Engineer: The target is a Rap1a immunity protein domain-containing protein from Sphingopyxis.

Target sequence: MSVAAFLARAASVERLGPLALATPQGHRLKSEVIAAGKRYKARIDAQRKAGRKTTSCPPETGTLTPDQWLAHLRSYPAAARRSVSINTAFDALMKKRYPCPA

Starting nanobody sequence: QVQLQESGGGLVQPGGSLRLSCAASGFFFDFTAMYWVRQAPEKGLEWVSTIKPFIDKTKYADSVKGRFTVSRDNAKNTLYLQMNSLKPEDAAQYYCAKNGPPPYSPDLAYRGQGTQVTVSS

A model of the two together, with the target as the first chain:
């Protein structure tokens, strides 16, 4: 799923009103973010097991809100949003938030 | 907006059991390490238990190990604490907690209102 596709679906879910996150559509969007996070965690764990430097250095106990996620996606220029996957966007967010020491 | 709401406290006899719940919203619960802490009168906060995200790895304070079990239901955004073999020393206000986001303090900045556990004969 691209950043553009995610944002379009998020806008549609927001139009459903204050109960939007309880809808099947809201749950599906949450599931896409969870899947991206699981793929990220698996990559970091594999890099550590191989003895390689990780692309980012997350703490064991991070947190992320929907507003923080959406703000990050909206930071992409509109022209780029169709070319960036939410997986790539999640990795970029983690690198921005949790850079590894030099 | 992060919200945490504890429930399930009450009065039990020594040796009794209680199950605490914590309803969570306003953040991606599935990604978040969750904590139980407690506070007895005129004491500081005491760490009780941790459950890590994804694989649900758990840790416990020595004082509760073997008697308490932390668990989570990611579909319901709910954290649980099963408390068995309760002792008078376990009487406290129990809170669920999580760390704040960067760049803020990492140390359990968010807590609910708590739920009271009283142990007496």
């Amino acid at each position: 799923m691209s950043v553009a596709a995610f944002l379009a679906r998020a806008a549609s879910v927001e139009r459903l009103g204050p109960l939007a996150l309880a809808t099947p559509q809201g749950h599906r969007l949450k599931s896409e973010v969870i899947a991206a996070g699981k793929r990220y965690k698996a990559r970091i764990d594999a890099q550590r097991k191989a003895g390689r430097k990780t692309t980012s250095c997350p703490p064991e106990t991070g947190t992320l809100t929907p507003d923080q996620w959406l703000a990050h996606l909206r930071s992409y220029p509109a022209a780029a949003r169709r070319s960036v996957s939410i997986n790539t966007a999640f990795d970029a967010l983690m690198k921005k938030r949790y850079p590894c020491p030099a | 907006q992060v919200q945490l709401q504890e429930s399930g406290g009450g009065l039990v006899q020594p040796g009794g059991s209680l199950r605490l719940s914590c309803a969570a919203s306003g953040f991606f619960f599935d990604f978040t390490a969750m904590y139980w802490v407690r506070q007895a009168p005129e004491k500081g906060l005491e760490w009780v238990s941790t459950i890590k995200p994804f694989i649900d790895k758990t840790k416990y304070a020595d004082s509760v190990k073997g008697r308490f079990t932390v668990s989570r239901d990611n579909a319901k955004n709910t954290l649980y604490l099963q408390m068995n073999s309760l002792k008078p020393e376990d009487a406290a206000q129990y809170y669920c907690a999580k760390n704040g986001p960067p760049p803020y303090s990492p140390d359990l900045a968010y807590r609910g209102q708590g739920t009271q556990v009283t142990v007496s004969s």

Analyst: All structures and outcomes here come from predictions of the interface, with no affinity measured.

Engineer: Numbering each chain sequentially, what does I55D do in the binder's CDR2?

Analyst: It gives a predicted gain and becomes the incumbent, the design that further mutations build on. Neither isoleucine nor aspartate holds a steady target contact in this comparison, so the contacts leave the gain unexplained.

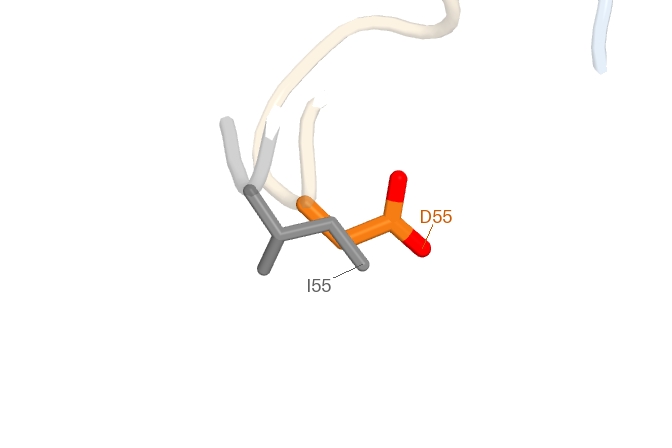
Binder mutation I55D, with the old side chain gray and the new one orange; target residues, blue in close-ups, are too distant to appear here. The close-ups each come from a single predicted structure, whose polar contacts are dashed; the text counts only contacts that most of the models share.

Engineer: What about F28S with A33H, both in CDR1?

Analyst: The modelled interface deteriorates sharply, and the nanobody cannot be placed reliably. Binder F28 normally rests against target V33, L64, T65, P66 and W69, while binder A33 only grazes target E60 to G62. Serine may leave a hydrophobic surface uncovered, or histidine may crowd the loop.

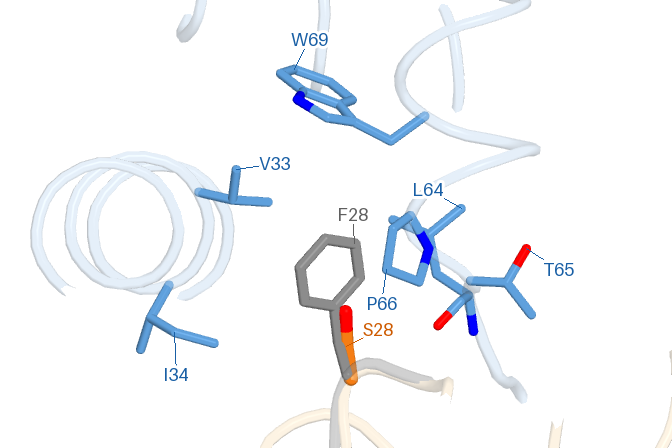
F28S overlaid on the incumbent's pose, near target V33, L64, P66 and W69.

Engineer: And F31H alone, in the same loop?

Analyst: That is a large predicted loss, with no dependable binding geometry. Binder F31 sits among target V33, I34, G37, L64 and F90. Histidine keeps a ring but is probably too polar for those neighbors.

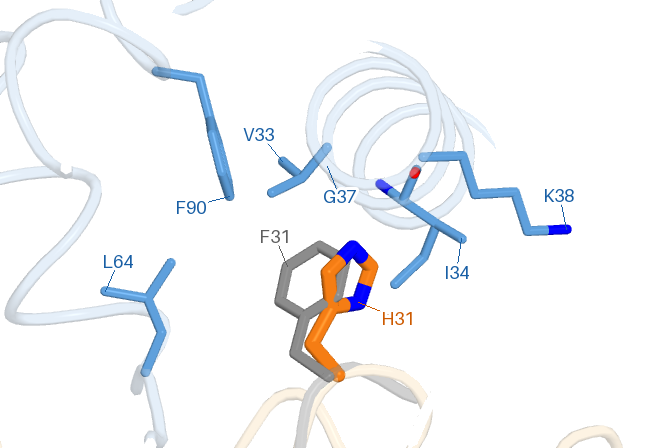
F31H overlaid on the incumbent's pose, among target V33, I34, G37, L64 and F90.

Engineer: How do P102R and P106T fare in CDR3?

Analyst: Predicted affinity is much higher, and both join D55 in the incumbent. Binder P102 lies against target R97 and Y98, whereas arginine only brushes R97; position 106 touches target T61 either way. The new contacts arise elsewhere: binder A33 forms a backbone hydrogen bond with target G62, binder K59 a salt bridge with target E60, and binder K98 packs against target T63. Removing prolines may let the loops settle differently, though neither mutation can be credited alone.

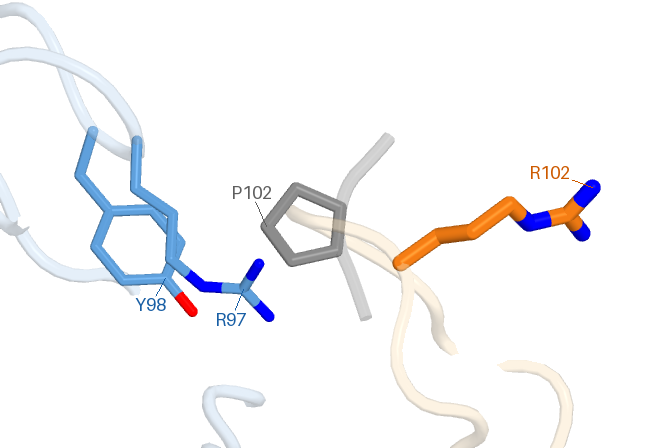
P102R beside target R97 and Y98.

Engineer: What does Y104S do in that loop?

Analyst: It is predicted to destabilize the complex greatly. The tyrosine leans on target P59 and Y98, while serine makes no lasting contact, and the backbone bond to target G62 also goes. The large ring plausibly helps seat the binder.

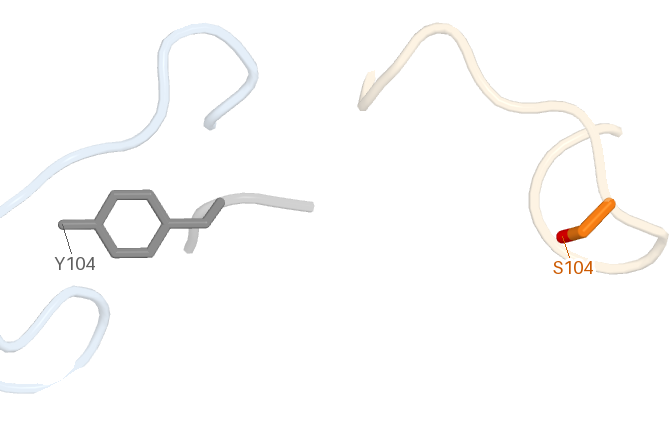
Y104S with the earlier binder overlaid on the new pose and no target residue near enough to draw.

Engineer: Back in CDR1, how about F27V with F28V?

Analyst: A large predicted loss follows, and no credible pose emerges. Binder F27 only skims target T63 to P66, but binder F28 has broad packing and a backbone hydrogen bond to target L64. Valine may be too short to replace that ring, although the pair does not isolate it.

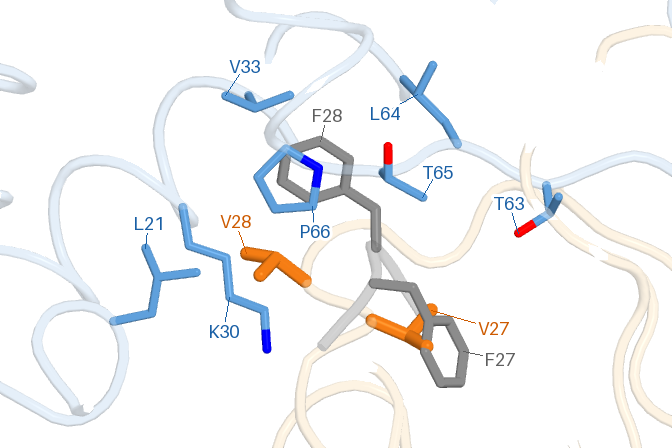
F27V and F28V overlaid on the incumbent's pose, near target V33 and T63 to P66.

Engineer: And T32F, also in CDR1?

Analyst: Predicted affinity is lower. Threonine packs against target T63 and hydrogen bonds to it. Phenylalanine spreads across target T61 to L64, but that hydrogen bond disappears, as does the one from binder A33 to target G62. Wider contact seems a poor trade for this polar fit.

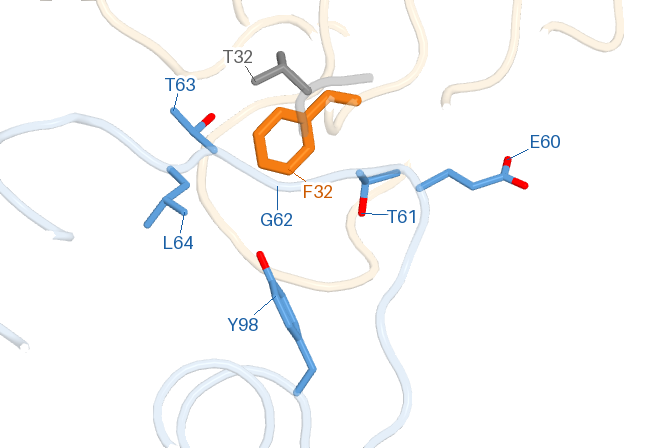
T32F against target T61, G62, T63 and L64.

Engineer: What happens with F54D in CDR2?

Analyst: The modelled interface deteriorates badly. Phenylalanine covers G37, Y40 and K41 on a target helix, while aspartate reaches only K41, and binder K59 loses its salt bridge. Glycine leaves room for a ring to lie close to the helix, which a short acid presumably cannot exploit.

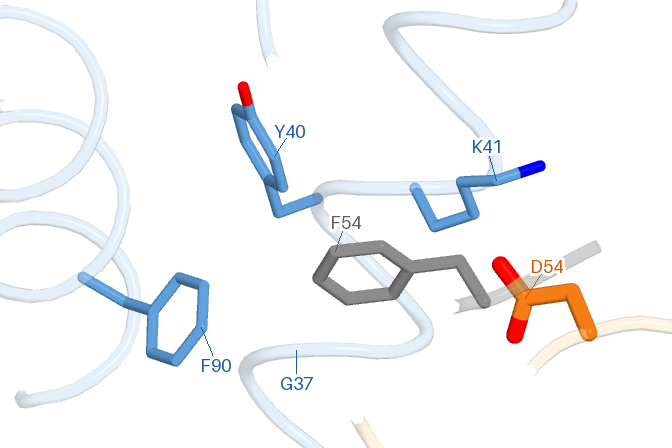
F54D near target G37, Y40, K41 and F90.

Engineer: Suppose T32F is paired with K59Y in CDR2?

Analyst: Predicted affinity is far lower. The pose shifts, binder F32 again lacks the hydrogen bond to target T63, and tyrosine gives up the salt bridge to target E60 without a steady replacement. Since T32F alone costs less, K59Y appears to add harm in this pairing.

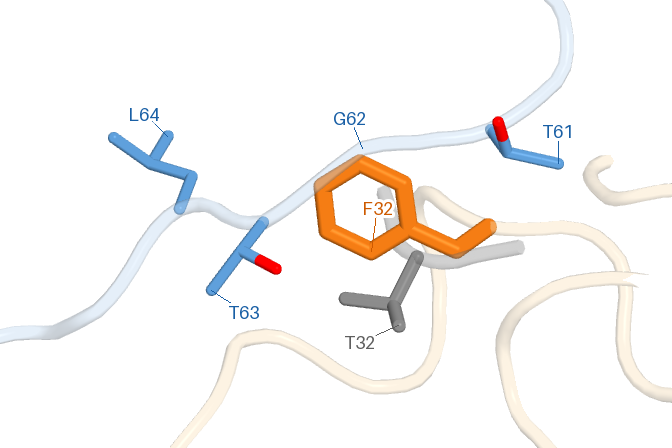
T32F in the paired design, beside target T61 to L64.

Engineer: What about D30I in CDR1?

Analyst: It brings a large predicted loss. Both side chains touch target I34, while elsewhere binder K98 and P103 lose their packing against target T63 and R97, respectively. The local contacts do not explain so big a drop.

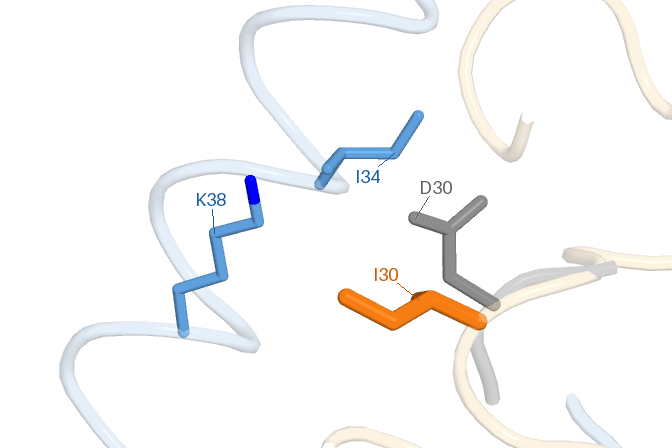
D30I near target I34 and K38.

Engineer: How does F54R fare?

Analyst: It is predicted to destabilize the complex severely, leaving the binder's placement uncertain. The ring that covers target G37, Y40 and K41 gives way to a flexible, positive side chain. Lost packing and repulsion from target K38 and K41 are both plausible causes.

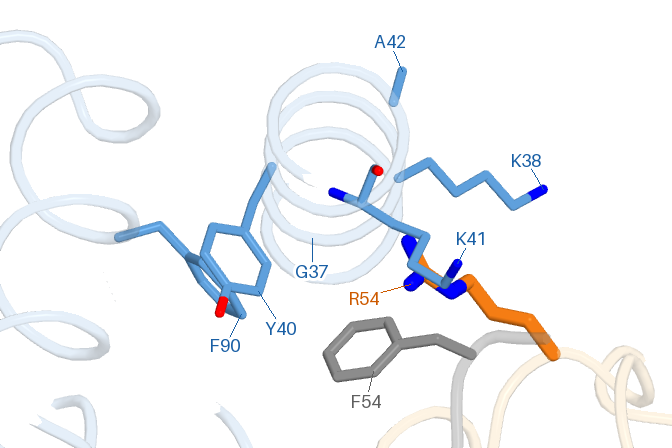
F54R overlaid on the incumbent's pose, near target G37, K38, Y40 and K41.

Engineer: And F28M together with K59Y?

Analyst: The predicted loss is large, with no trustworthy pose to inspect. Methionine is hydrophobic but lacks the flat ring that meets target P66 and W69, and tyrosine lacks the charge that pairs with target E60. Either could contribute.

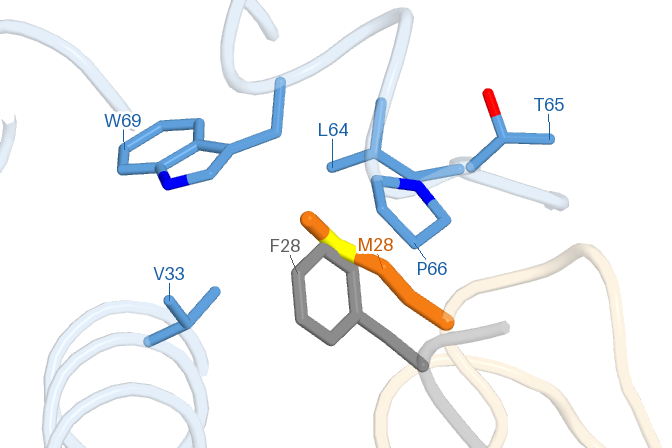
F28M with target V33, L64, T65, P66 and W69.

Engineer: What do F54W and Y104I do together?

Analyst: The modelled interface deteriorates markedly. Tryptophan keeps target G37 and K41 but loses Y40, and isoleucine holds neither target P59 nor Y98. Hydrogen bonds to the target backbone at T61 and G62 vanish too. The resemblance to Y104S suggests position 104 contributes, leaving tryptophan's own effect unknown.

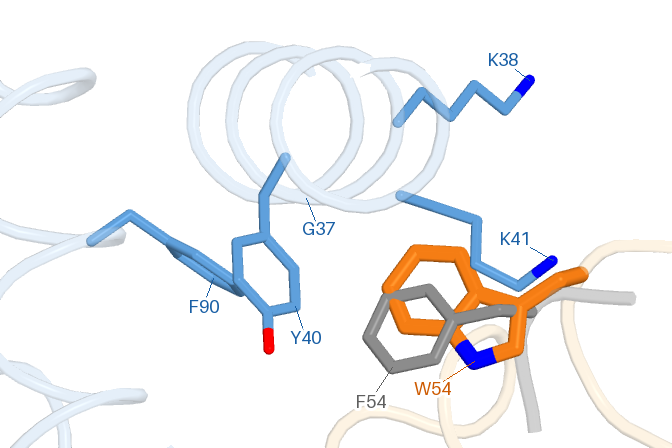
F54W beside target G37, Y40 and K41.

Engineer: How about D30V in CDR1 with P101D in CDR3?

Analyst: Predicted affinity is essentially unchanged, so the incumbent stays. Valine retains contact with target I34. Binder D101 keeps the backbone hydrogen bonds to target Q68 and R97 and adds packing against T65. Given D30I, either valine is better tolerated than isoleucine or the two mutations offset each other.

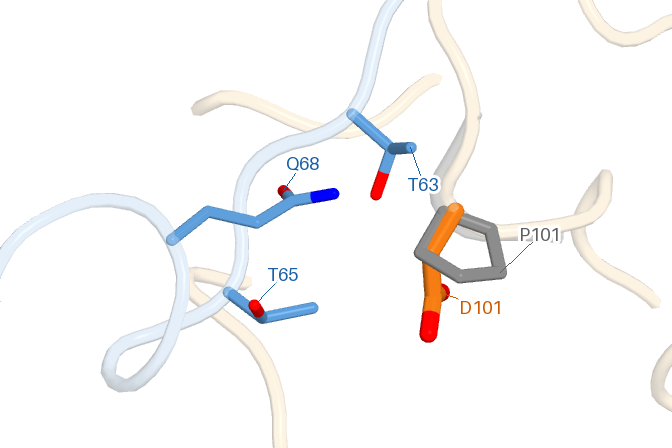
P101D near target T63, T65 and Q68.

Engineer: And G100N, next door in CDR3?

Analyst: That gives a steep predicted loss. Either residue only grazes target T63, yet binder A33 and K98 lose their hydrogen bonds to target G62 and T63, even as binder F28 and F54 gain helix contacts. Glycine may permit a loop shape that asparagine disturbs.

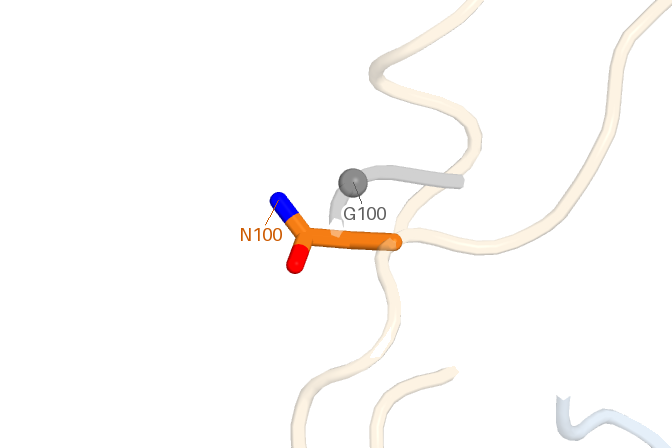
G100N, with no target residue close enough to show.

Engineer: What about F28Y in CDR1 with K52N in CDR2?

Analyst: Predicted affinity is much lower. Tyrosine preserves the phenylalanine's contacts, while asparagine turns the salt bridge with target E60 into a hydrogen bond. Binder N99 also loses its bond to the backbone of target T61. The missing charge is a reasonable suspect, but burying tyrosine's hydroxyl could also cost something.

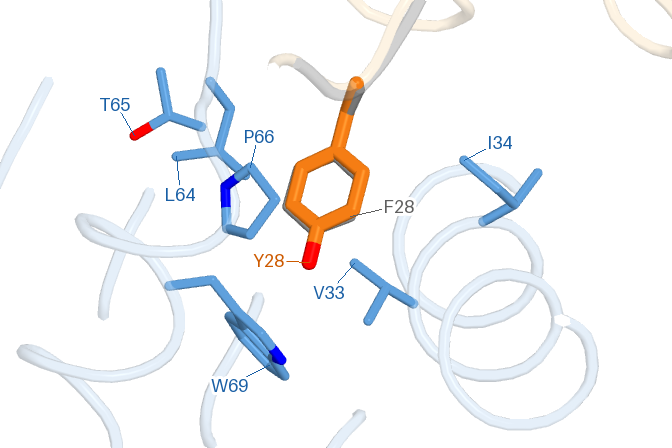
F28Y among target V33, L64, P66 and W69.

Engineer: What does K52R do by itself?

Analyst: The modelled interface improves, and R52 enters the incumbent. Arginine keeps both the packing and the salt bridge with target E60, although binder K98 stops packing against target T63. Its broad charged group may meet the carboxylate more favorably, but no new contact accounts for the gain.

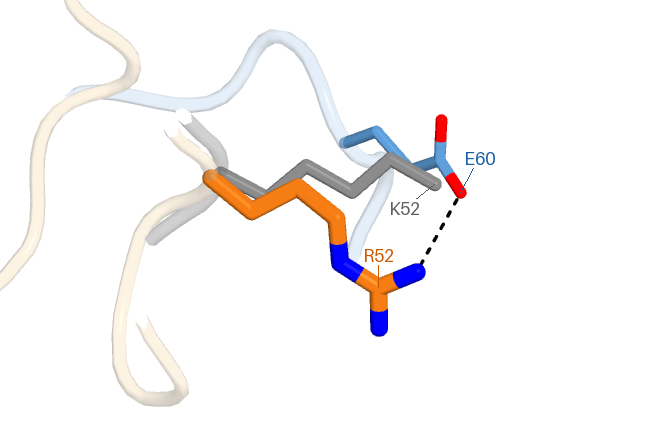
K52R beside target E60.

Engineer: With R52 in place, how do F28M and K59Y fare?

Analyst: They are again predicted to destabilize the complex strongly, and the binder finds no reliable orientation. Arginine apparently cannot make up for replacing both the ring near target W69 and the other positive partner of target E60.

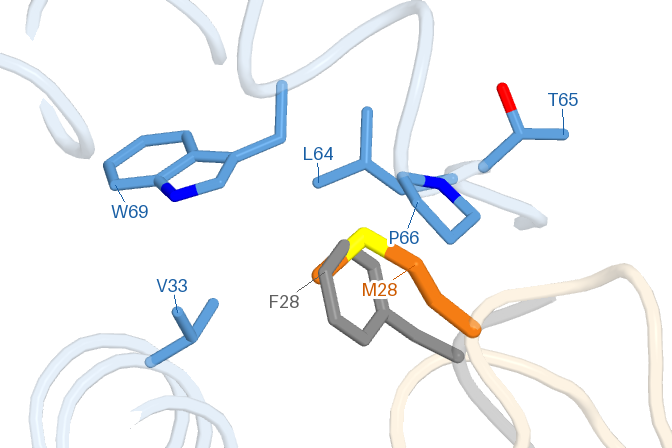
F28M in the R52 background, with target V33, L64, P66 and W69.

Engineer: And S105N in CDR3?

Analyst: The modelled interface holds about level, and the incumbent keeps its serine. Both residues make only glancing contact with target T61. A salt bridge that the incumbent has between binder D55 and target K41 drops out, with little apparent cost.

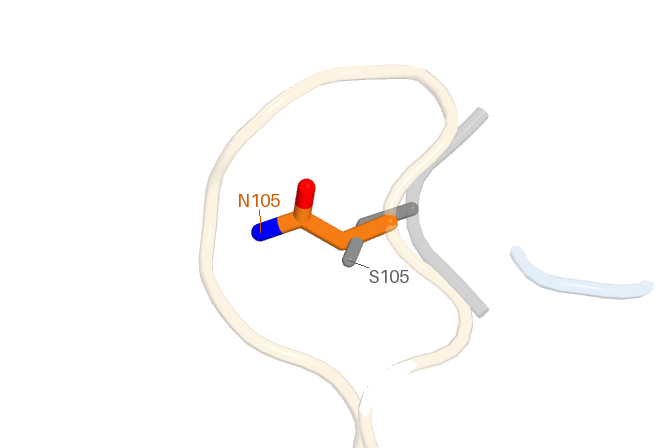
S105N, with no target residue within drawing distance.

Engineer: Which design is best overall?

Analyst: The one carrying I55D, P102R, P106T and K52R. Its predicted affinity is far higher than the starting design's, and its interface is modelled with confidence.

Its sequence is: QVQLQESGGGLVQPGGSLRLSCAASGFFFDFTAMYWVRQAPEKGLEWVSTIRPFDDKTKYADSVKGRFTVSRDNAKNTLYLQMNSLKPEDAAQYYCAKNGPRPYSTDLAYRGQGTQVTVSS

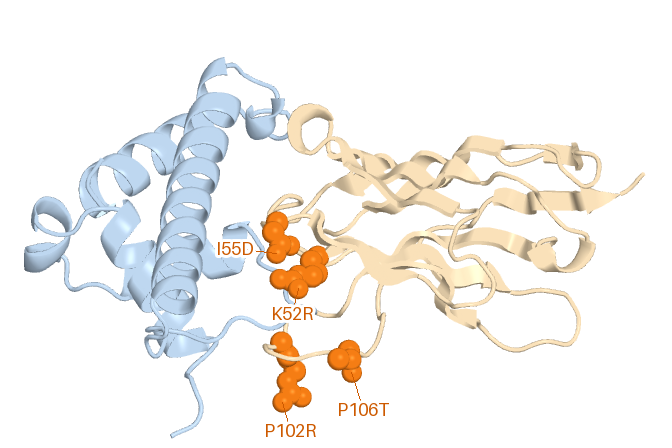
The whole final complex, with the target pale blue, the binder pale orange and side chains that differ from the start as orange spheres.

Engineer: What does this target want from a binder?

Analyst: The predictions favor aromatic packing around a closely fitted polar loop. Binder F28 and F31 cover the hydrophobic patch around target V33 and L64, binder F54 lies on the helix at target G37, Y40 and K41, and binder Y104 meets target P59 and Y98. Single mutations support the rings at 31, 54 and 104; the case for F28 rests on paired mutations and its contacts.

Along the target loop from E60 to T63, they favor positive side chains at binder 52 and 59, with arginine preferred at 52, and hydrogen bonds from binder T32, K98, N99 and the A33 backbone. They also favor aspartate over isoleucine at 55, glycine at 100, and R102 with T106 over the two prolines.

They argue against shrinking the rings or making them polar, a charge at 54, a bulky ring at 32, isoleucine at 30, and neutralizing the partners of target E60.